Nanobody variants against a nucleoid-associated protein

The target is a nucleoid-associated protein from Candidatus Peregrinibacteria, possibly a single domain of it.

Target sequence: MSKSTELNLFVFKGFFDTICRMGIGKMRDMYRLQRDAKRVKKQLKSVQVEAEGKYVRVTTNAEQEVLSIDVIHQSPSHEELCNDIVDCINRCMKKAQAYAADKMKDVMGELGLGGQ

Starting nanobody, numbered sequentially along the chain: QVQLQESGGGLVQPGGSLRLSCAASGFTVSDYAVGWFRQAPGKEREFVAASSGSRGITNYADSVKGRFTISTDNAKNTVYLQMNSLNSGDTAVYYCAADLTKGDVDPNPKKYDYWGQGTQVTVSS

The two are predicted to dock like this:
């Protein structure tokens, strides 16, 4: 093996090592993003969002799934009851959206991606 | 001065109920996150429940979902933990804690900077 051949082998090895480390770094960043997104999704499922109206209390999770509707006061009509339910559901949806946005903003800030 | 004072602990029979109170001073409970943690002898402090006050967000540990309810009385600046269907696994010192920074209902005790002295709950066999 000549010295020129050995030097070329060292250059190739250093080049491939650099490419592998660059790829590992980017895969590590992708893995962290996926892990943080999974953590946020778990948090959104685990918390409860509540809104109370004149006649009902509505509970959802932060993934906007309705978990319960409880009658807390007797309504004078089915129309007023249903209107109160609609209002409470819509208020829960807004609270859930705000919470989810806040949690995603935290994740983006931790990764340096928050809307620069 | 931020202060948290727990009360309402005691001895209760299995299947019984108990309501804990956390009276807060130095901040408004409706503006921030207030939570309950518990610690049994020889175990790590574990998350029980937390409320974000007026944001309407709550979080419960899986072991207490459906049995425990966190609530607030804004006029008394007090957070409650209603505990139903108690069993021997619920025996612990219960601590009230507050997060006055982000107001998140996080199960991690390190997110809470202010703590009460604790109140003992004992479920007799």
């Amino acid at each position: 093996m000549s010295k020129s051949t050995e030097l070329n082998l060292f250059v190739f090895k250093g080049f491939f090592d650099t490419i592998c480390r660059m790829g590992i770094g980017k895969m590590r960043d992708m893995y962290r993003l996926q892990r943080d997104a999974k953590r946020v999704k778990k948090q959104l499922k685990s918390v409860q969002v509540e809104a109370e109206g004149k006649y009902v209390r509505v509970t959802t999770n932060a993934e906007q799934e309705v978990l319960s509707i409880d009658v807390i006061h007797q309504s004078p009509s089915h129309e007023e009851l249903c209107n109160d339910i609609v209002d409470c559901i819509n208020r829960c949806m807004k609270k859930a959206q705000a919470y989810a946005a806040d949690k995603m903003k935290d994740v983006m800030g931790e990764l340096g991606l928050g809307g620069q | 001065q931020v202060q948290l004072q727990e009360s309402g602990g005691g001895l209760v029979q299995p299947g019984g109920s108990l309501r804990l109170s956390c009276a807060a001073s130095g901040f408004t409970v409706s503006d921030y996150a207030v939570g309950w943690f518990r610690q049994a002898p020889g175990k790590e402090r574990e998350f029980v429940a937390a409320s974000s006050g007026s944001r309407g967000i709550t979080n419960y540990a899986d072991s207490v979902k459906g049995r425990f309810t966190i609530s607030t009385d804004n006029a008394k600046n007090t957070v409650y933990l209603q505990m139903n269907s108690l069993n021997s696994g619920d025996t612990a010192v219960y601590y009230c804690a507050a997060d006055l920074t982000k107001g998140d209902v996080d199960p991690n005790p390190k997110k809470y900077d202010y703590w009460g002295q604790g109140t003992q709950v004992t479920v007799s066999s």

All structures and binding effects here are predicted by computation, and none is measured.

The first variant, K102R in CDR3, makes no appreciable difference to predicted binding. The binder's Lys102 forms salt bridges with Asp102 and Asp106 on a target helix. Arginine keeps the bridge to Asp106, loses the one to Asp102 and brings its positive charge near the target's Lys103. These shifts look unhelpful but do not show in the outcome. The starting design remains the current lead.

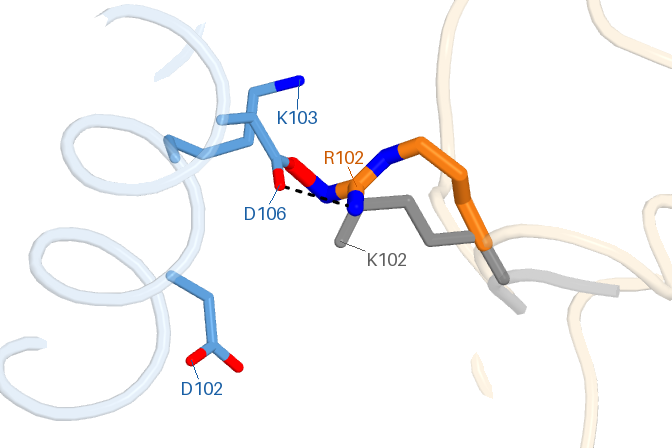
K102R beside target Asp102, Lys103 and Asp106, with the old side chain in gray, the new one in orange and target residues in blue. Dashes in these pictures mark polar contacts in a single prediction; some don't hold up in repeat predictions, and the text doesn't count them.

With V105P, also in CDR3, the modelled interaction is about as strong as before. The binder's Val105 rests against Val47 in a target loop, whereas proline leaves that residue and only grazes the target's Tyr99. The nonpolar contact with Val47 seems dispensable here. The swap is not kept.

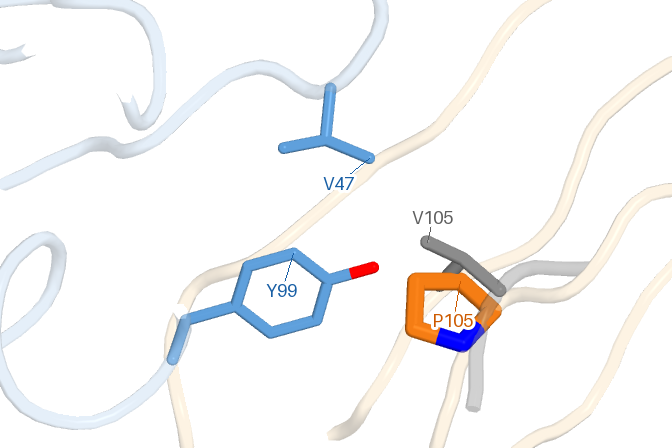
V105P with target Val47 and Tyr99.

K102G is predicted to impair binding. Glycine has no side chain to reach the target's Asp102 and Asp106, and it also makes the backbone more flexible. The variant cannot be placed reliably on the target, so its contacts are unknown. Since arginine is tolerated, a reasonable inference is that this position needs a long, positively charged side chain. Lys102 stays in the binder.

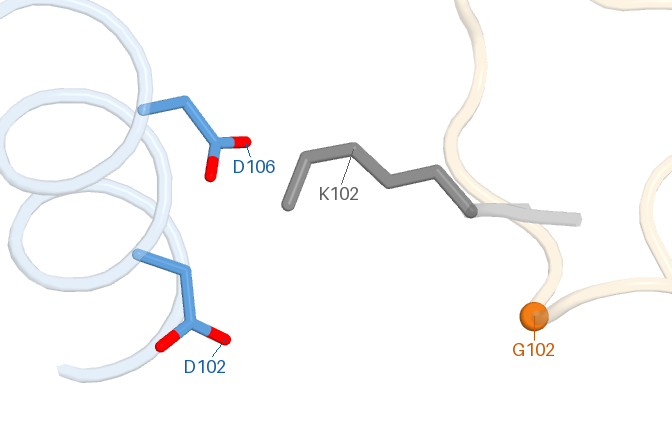
K102G with target Asp102 and Asp106.

T58Y, in CDR2, is computed to be favorable. The binder's Thr58 forms a main-chain hydrogen bond with Gln48 on a target strand. Tyrosine preserves that bond and adds packing against the target's Glu50, while the binder's Val105 loses contact with Val47. Glutamate has a nonpolar stem on which a ring can lie, and covering it may account for the gain. This variant becomes the current lead.

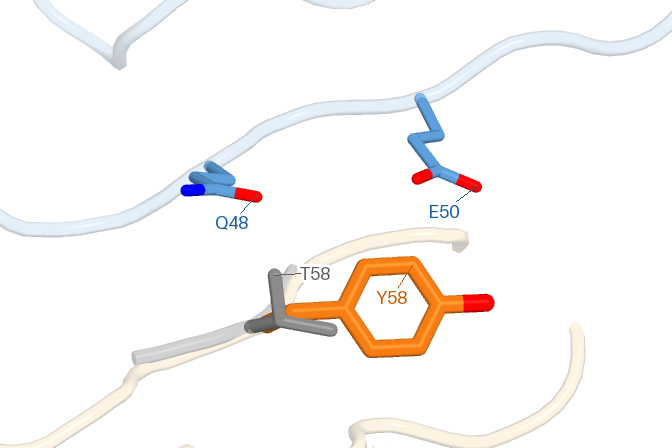
T58Y with target Gln48 and Glu50.

On the Tyr58 background, K102R leaves predicted binding essentially unchanged. The binder's lysine now bridges only to the target's Asp106, and arginine does the same. Either positive group appears to serve, and the current lead keeps lysine.

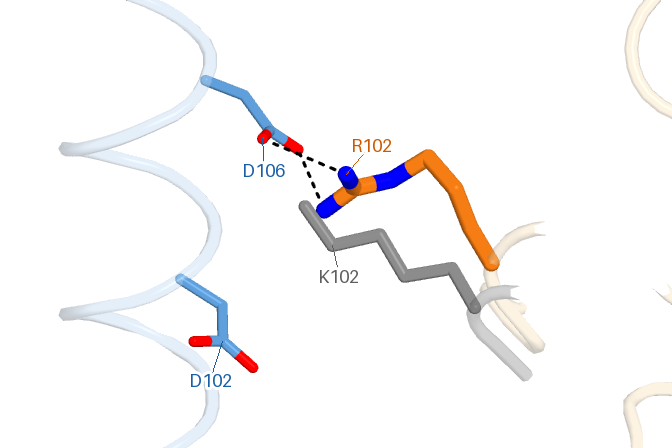
K102R with target Asp102 and Asp106.

The CDR2 swap R55S is computed to be roughly neutral. The binder's Arg55 makes only glancing contact with the target's Lys95. With serine, a backbone hydrogen bond to Lys95 appears, and the binder's Val105 returns to target Val47. Neither brings a net gain, and the long arginine side chain evidently contributes little. Serine is not carried forward.

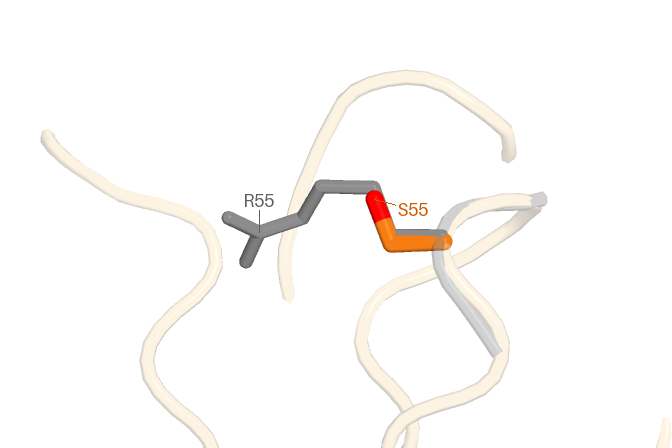
R55S, with no target residue near enough to be drawn.

The G56A variant is predicted to bind better. The binder's Gly56, in CDR2, pairs its backbone with that of the target's Glu50, and alanine holds this hydrogen bond while adding a methyl group that packs against the same residue. CDR3 also gains packing, with Lys102 against target Asp106, Asp104 against target Tyr99 and Val105 against target Val47, although the binder's Ile57 leaves Val47. The methyl probably fills a small space, and alanine may also steady a backbone that glycine leaves loose. Ala56 joins Tyr58 in the current lead.

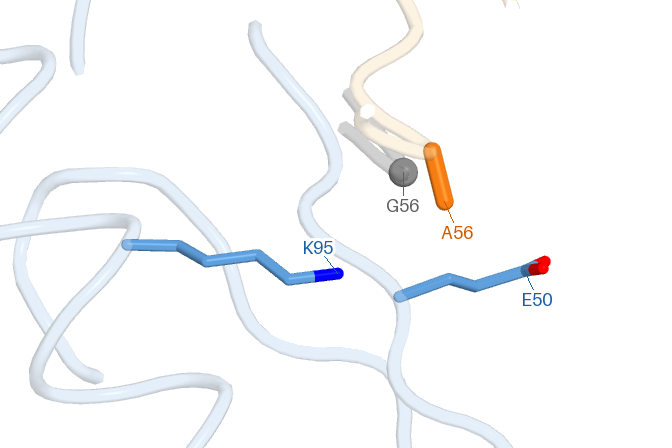
G56A with target Glu50 and Lys95.

When K102R is added to this lead, the modelled interaction gets neither stronger nor weaker. Lysine and arginine both lie against the target's Asp106 and form a salt bridge with it. The broader charged tip of arginine finds nothing extra, and the swap is left out.

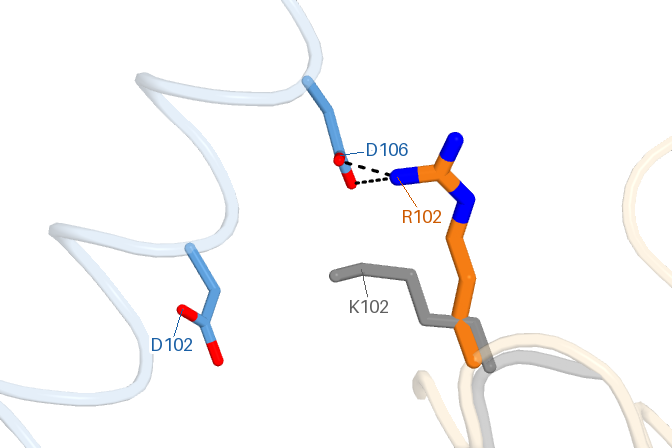
K102R with target Asp102 and Asp106.

The combination R55L+D104Y+V105P is predicted to improve binding. In CDR2, Leu55 keeps the backbone hydrogen bond to target Lys95 that Arg55 makes in the current lead. The larger changes are in CDR3. The binder's Asp104 hydrogen bonds to and packs against target Tyr99 and forms a salt bridge with Lys103, but it also sits near the like charge of the target's Asp106. Tyr104 gives up the polar contacts and lies across Ala98, Tyr99 and Asp102 on the target helix. Pro105 drops valine's contact with Val47, stays against Tyr99 and adds a backbone hydrogen bond to it.

Nearby, the binder's Lys102 regains its bridge to target Asp102 but stops packing against Asp106, and its Pro107 meets target Gln43. The binder's Tyr60 leaves target Gln48, its Lys111 loses a bridge to target Glu110, and its own Asp106 comes close to the target's Asp106. A broad ring on the helix, beside a rigid proline, could explain the gain, but no single swap can be credited. V105P alone was neutral in the starting design, and the other swaps are not tested separately. All three enter the current lead.

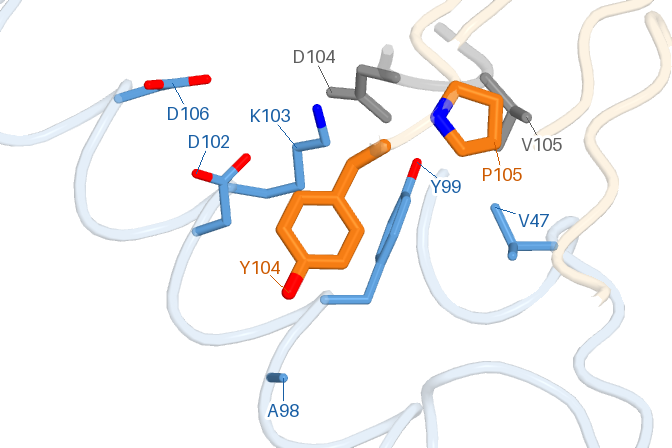
D104Y+V105P with target Val47, Ala98, Tyr99, Asp102, Lys103 and Asp106.

With Y58L, the modelled interaction gets weaker. Leucine maintains the main-chain bond to target Gln48 but does not pack against Glu50. The binder's Ala56 also loses its packing on Glu50, and Leu55 its hydrogen bond to target Lys95. This suggests that tyrosine helps seat the neighboring stretch of CDR2 in a way that a shorter, branched side chain cannot. Tyr58 is retained.

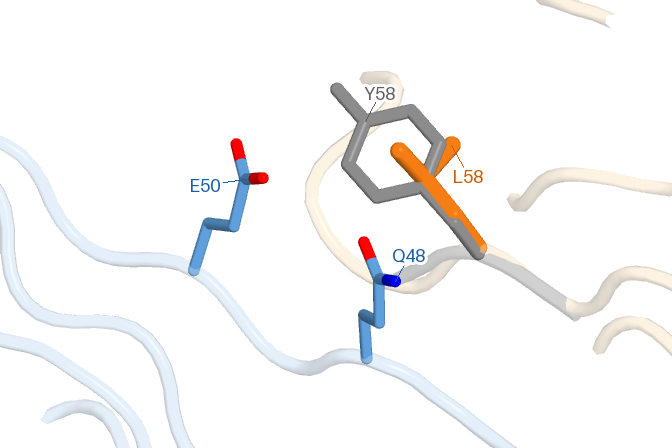
Y58L with target Gln48 and Glu50.

The reversion A56G is computed to be unfavorable. The backbone hydrogen bond to the target's Glu50 survives, but the packing against that residue goes with the methyl group. This mirrors G56A and supports a preference for alanine over glycine on both backgrounds. The current lead keeps Ala56.

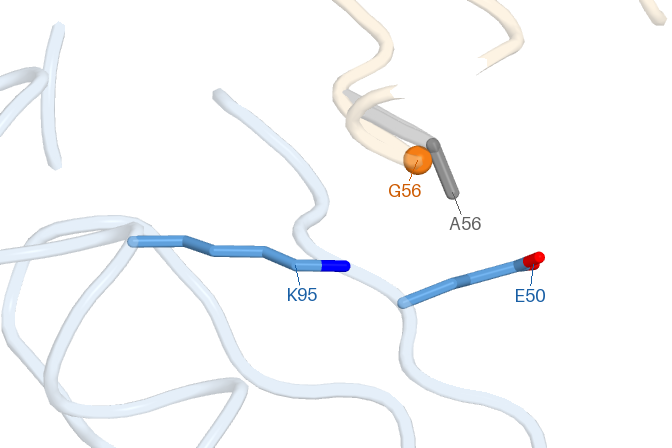
A56G with target Glu50 and Lys95.

Tried alongside Tyr104 and Pro105, K102R has no clear effect on predicted binding. Arginine reproduces the lysine's packing against target Asp102 and its salt bridges with Asp102 and Asp106. The positive charge again seems to matter more than the group that carries it, and the current lead is unchanged.

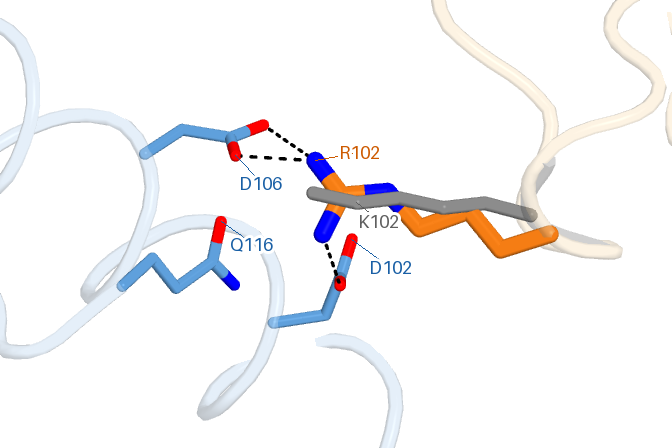
K102R with target Asp102, Asp106 and Gln116.

A56G+K102R+K111R is predicted to bind worse. Gly56 again keeps the backbone bond to target Glu50 and loses the packing. In CDR3, Arg102 holds the bridges to target Asp102 and Asp106 but no longer packs against Asp102, and Arg111 bridges to target Asp106 just as Lys111 does. On this same lead A56G alone is computed to be unfavorable and K102R alone neutral, so the missing methyl is the likeliest cause. The effect of K111R cannot be separated out. None of these swaps is kept.

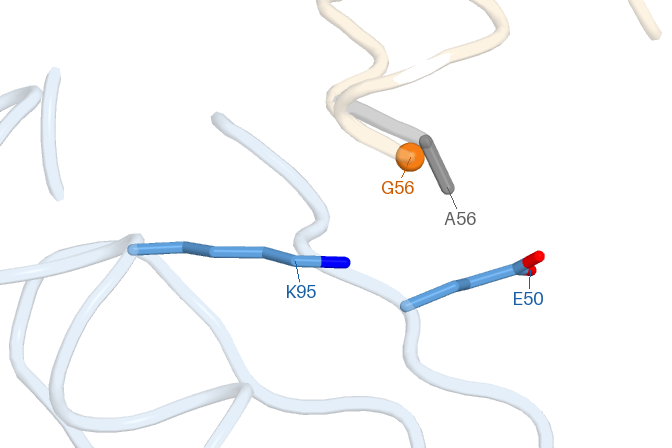
A56G with target Glu50 and Lys95.

I57D+Y58N+P105G is predicted to impair binding severely. In the current lead, the binder's Ile57 and Pro105 both pack against target Tyr99, and its Tyr58 lies on Glu50. The variant has no dependable modelled position on the target, so there are no new contacts to compare. Aspartate puts a charge where a nonpolar side chain meets an aromatic ring, asparagine removes the ring over Glu50, and glycine loosens CDR3. Any of these could contribute, and their shares are unknown. The current lead stands.

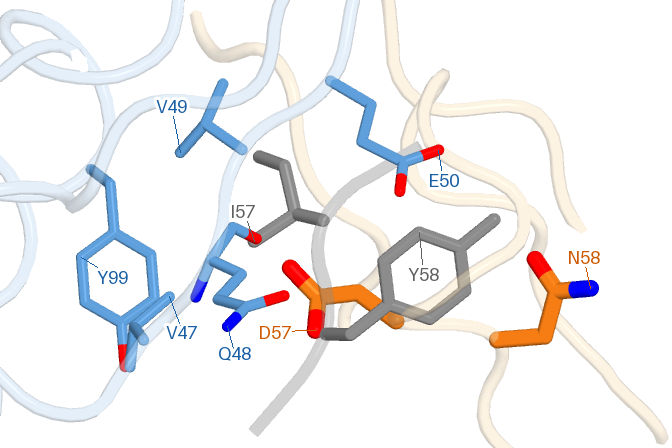
I57D+Y58N with target Val47, Gln48, Val49, Glu50 and Tyr99.

Y58W makes the modelled interaction weaker. Like tyrosine, tryptophan keeps the main-chain bond to target Gln48 and packs against Glu50, so the contacts do not explain the loss. Its greater bulk or the absence of the hydroxyl may matter. An aromatic ring touching Glu50 is evidently not sufficient, and the binder keeps Tyr58.

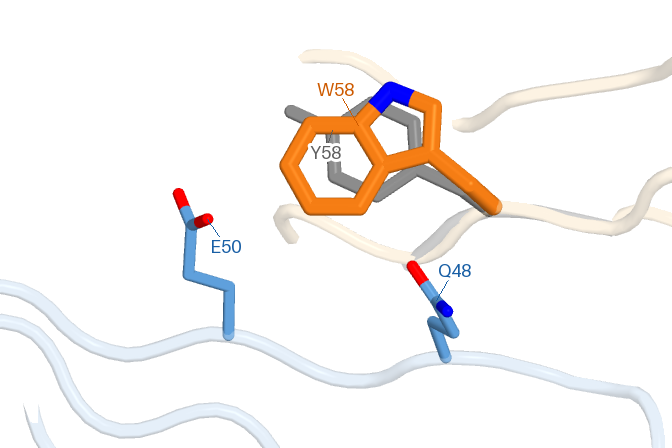
Y58W with target Gln48 and Glu50.

D106N, in CDR3, is computed to be unfavorable. The binder's Asp106 forms a salt bridge with target Lys103 while sitting near the target's own Asp106. Asparagine replaces that like-charge encounter with a hydrogen bond, but gives up the salt bridge. The attraction to Lys103 apparently outweighs the repulsion, perhaps because the binder's Lys102 and Lys111 already offset the charge of the target's Asp106. The swap is not adopted.

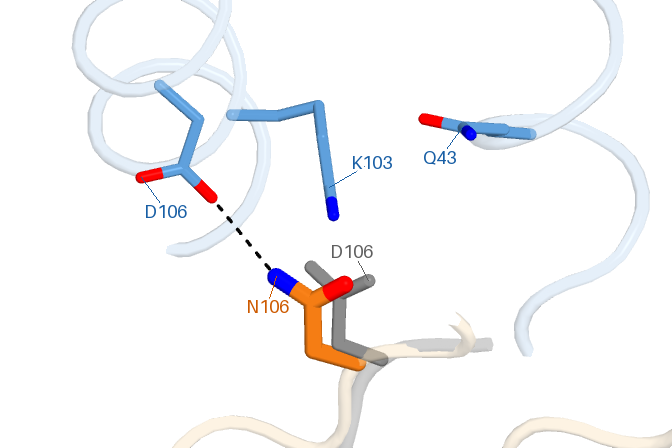
D106N with target Gln43, Lys103 and Asp106.

The best design overall carries R55L+G56A+T58Y+D104Y+V105P. It is predicted to bind far better than the starting nanobody, with moderate confidence in the modelled interface.

Final sequence: QVQLQESGGGLVQPGGSLRLSCAASGFTVSDYAVGWFRQAPGKEREFVAASSGSLAIYNYADSVKGRFTISTDNAKNTVYLQMNSLNSGDTAVYYCAADLTKGYPDPNPKKYDYWGQGTQVTVSS

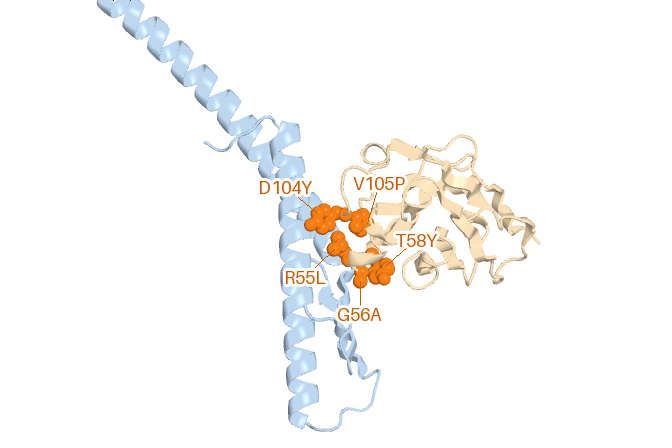
The whole final complex, with the target in pale blue, the binder in pale orange and side chains that differ from the start as orange spheres.

Against this target, the predictions favor a CDR2 that pairs its backbone with the strand at Gln48 and Glu50 and adds close packing over Glu50. That means alanine rather than glycine at binder position 56, and tyrosine at 58 in preference to threonine, leucine or tryptophan. Position 55 contacts target Lys95 through its backbone and shows no clear side-chain requirement.

On the helix, the favored design covers target Tyr99 with the binder's nonpolar Ile57, aromatic Tyr104 and rigid Pro105, although their individual benefits are not established. Beside this patch, the predictions favor matched charges: lysine or arginine at binder position 102 for the target's Asp102 and Asp106, and aspartate at binder position 106 for the target's Lys103. The binder's Lys111 also bridges to target Asp106, while its Asn59, framework Lys65 and Pro107 make contacts, not probed by any swap, with target Val47, Ser46 and Gln43, respectively. The predictions argue against glycine at binder position 56 or 102, against stripping the packing side chains from 57, 58 and 105 together, and against neutralizing the binder's Asp106 to relieve a repulsion at the cost of its salt bridge.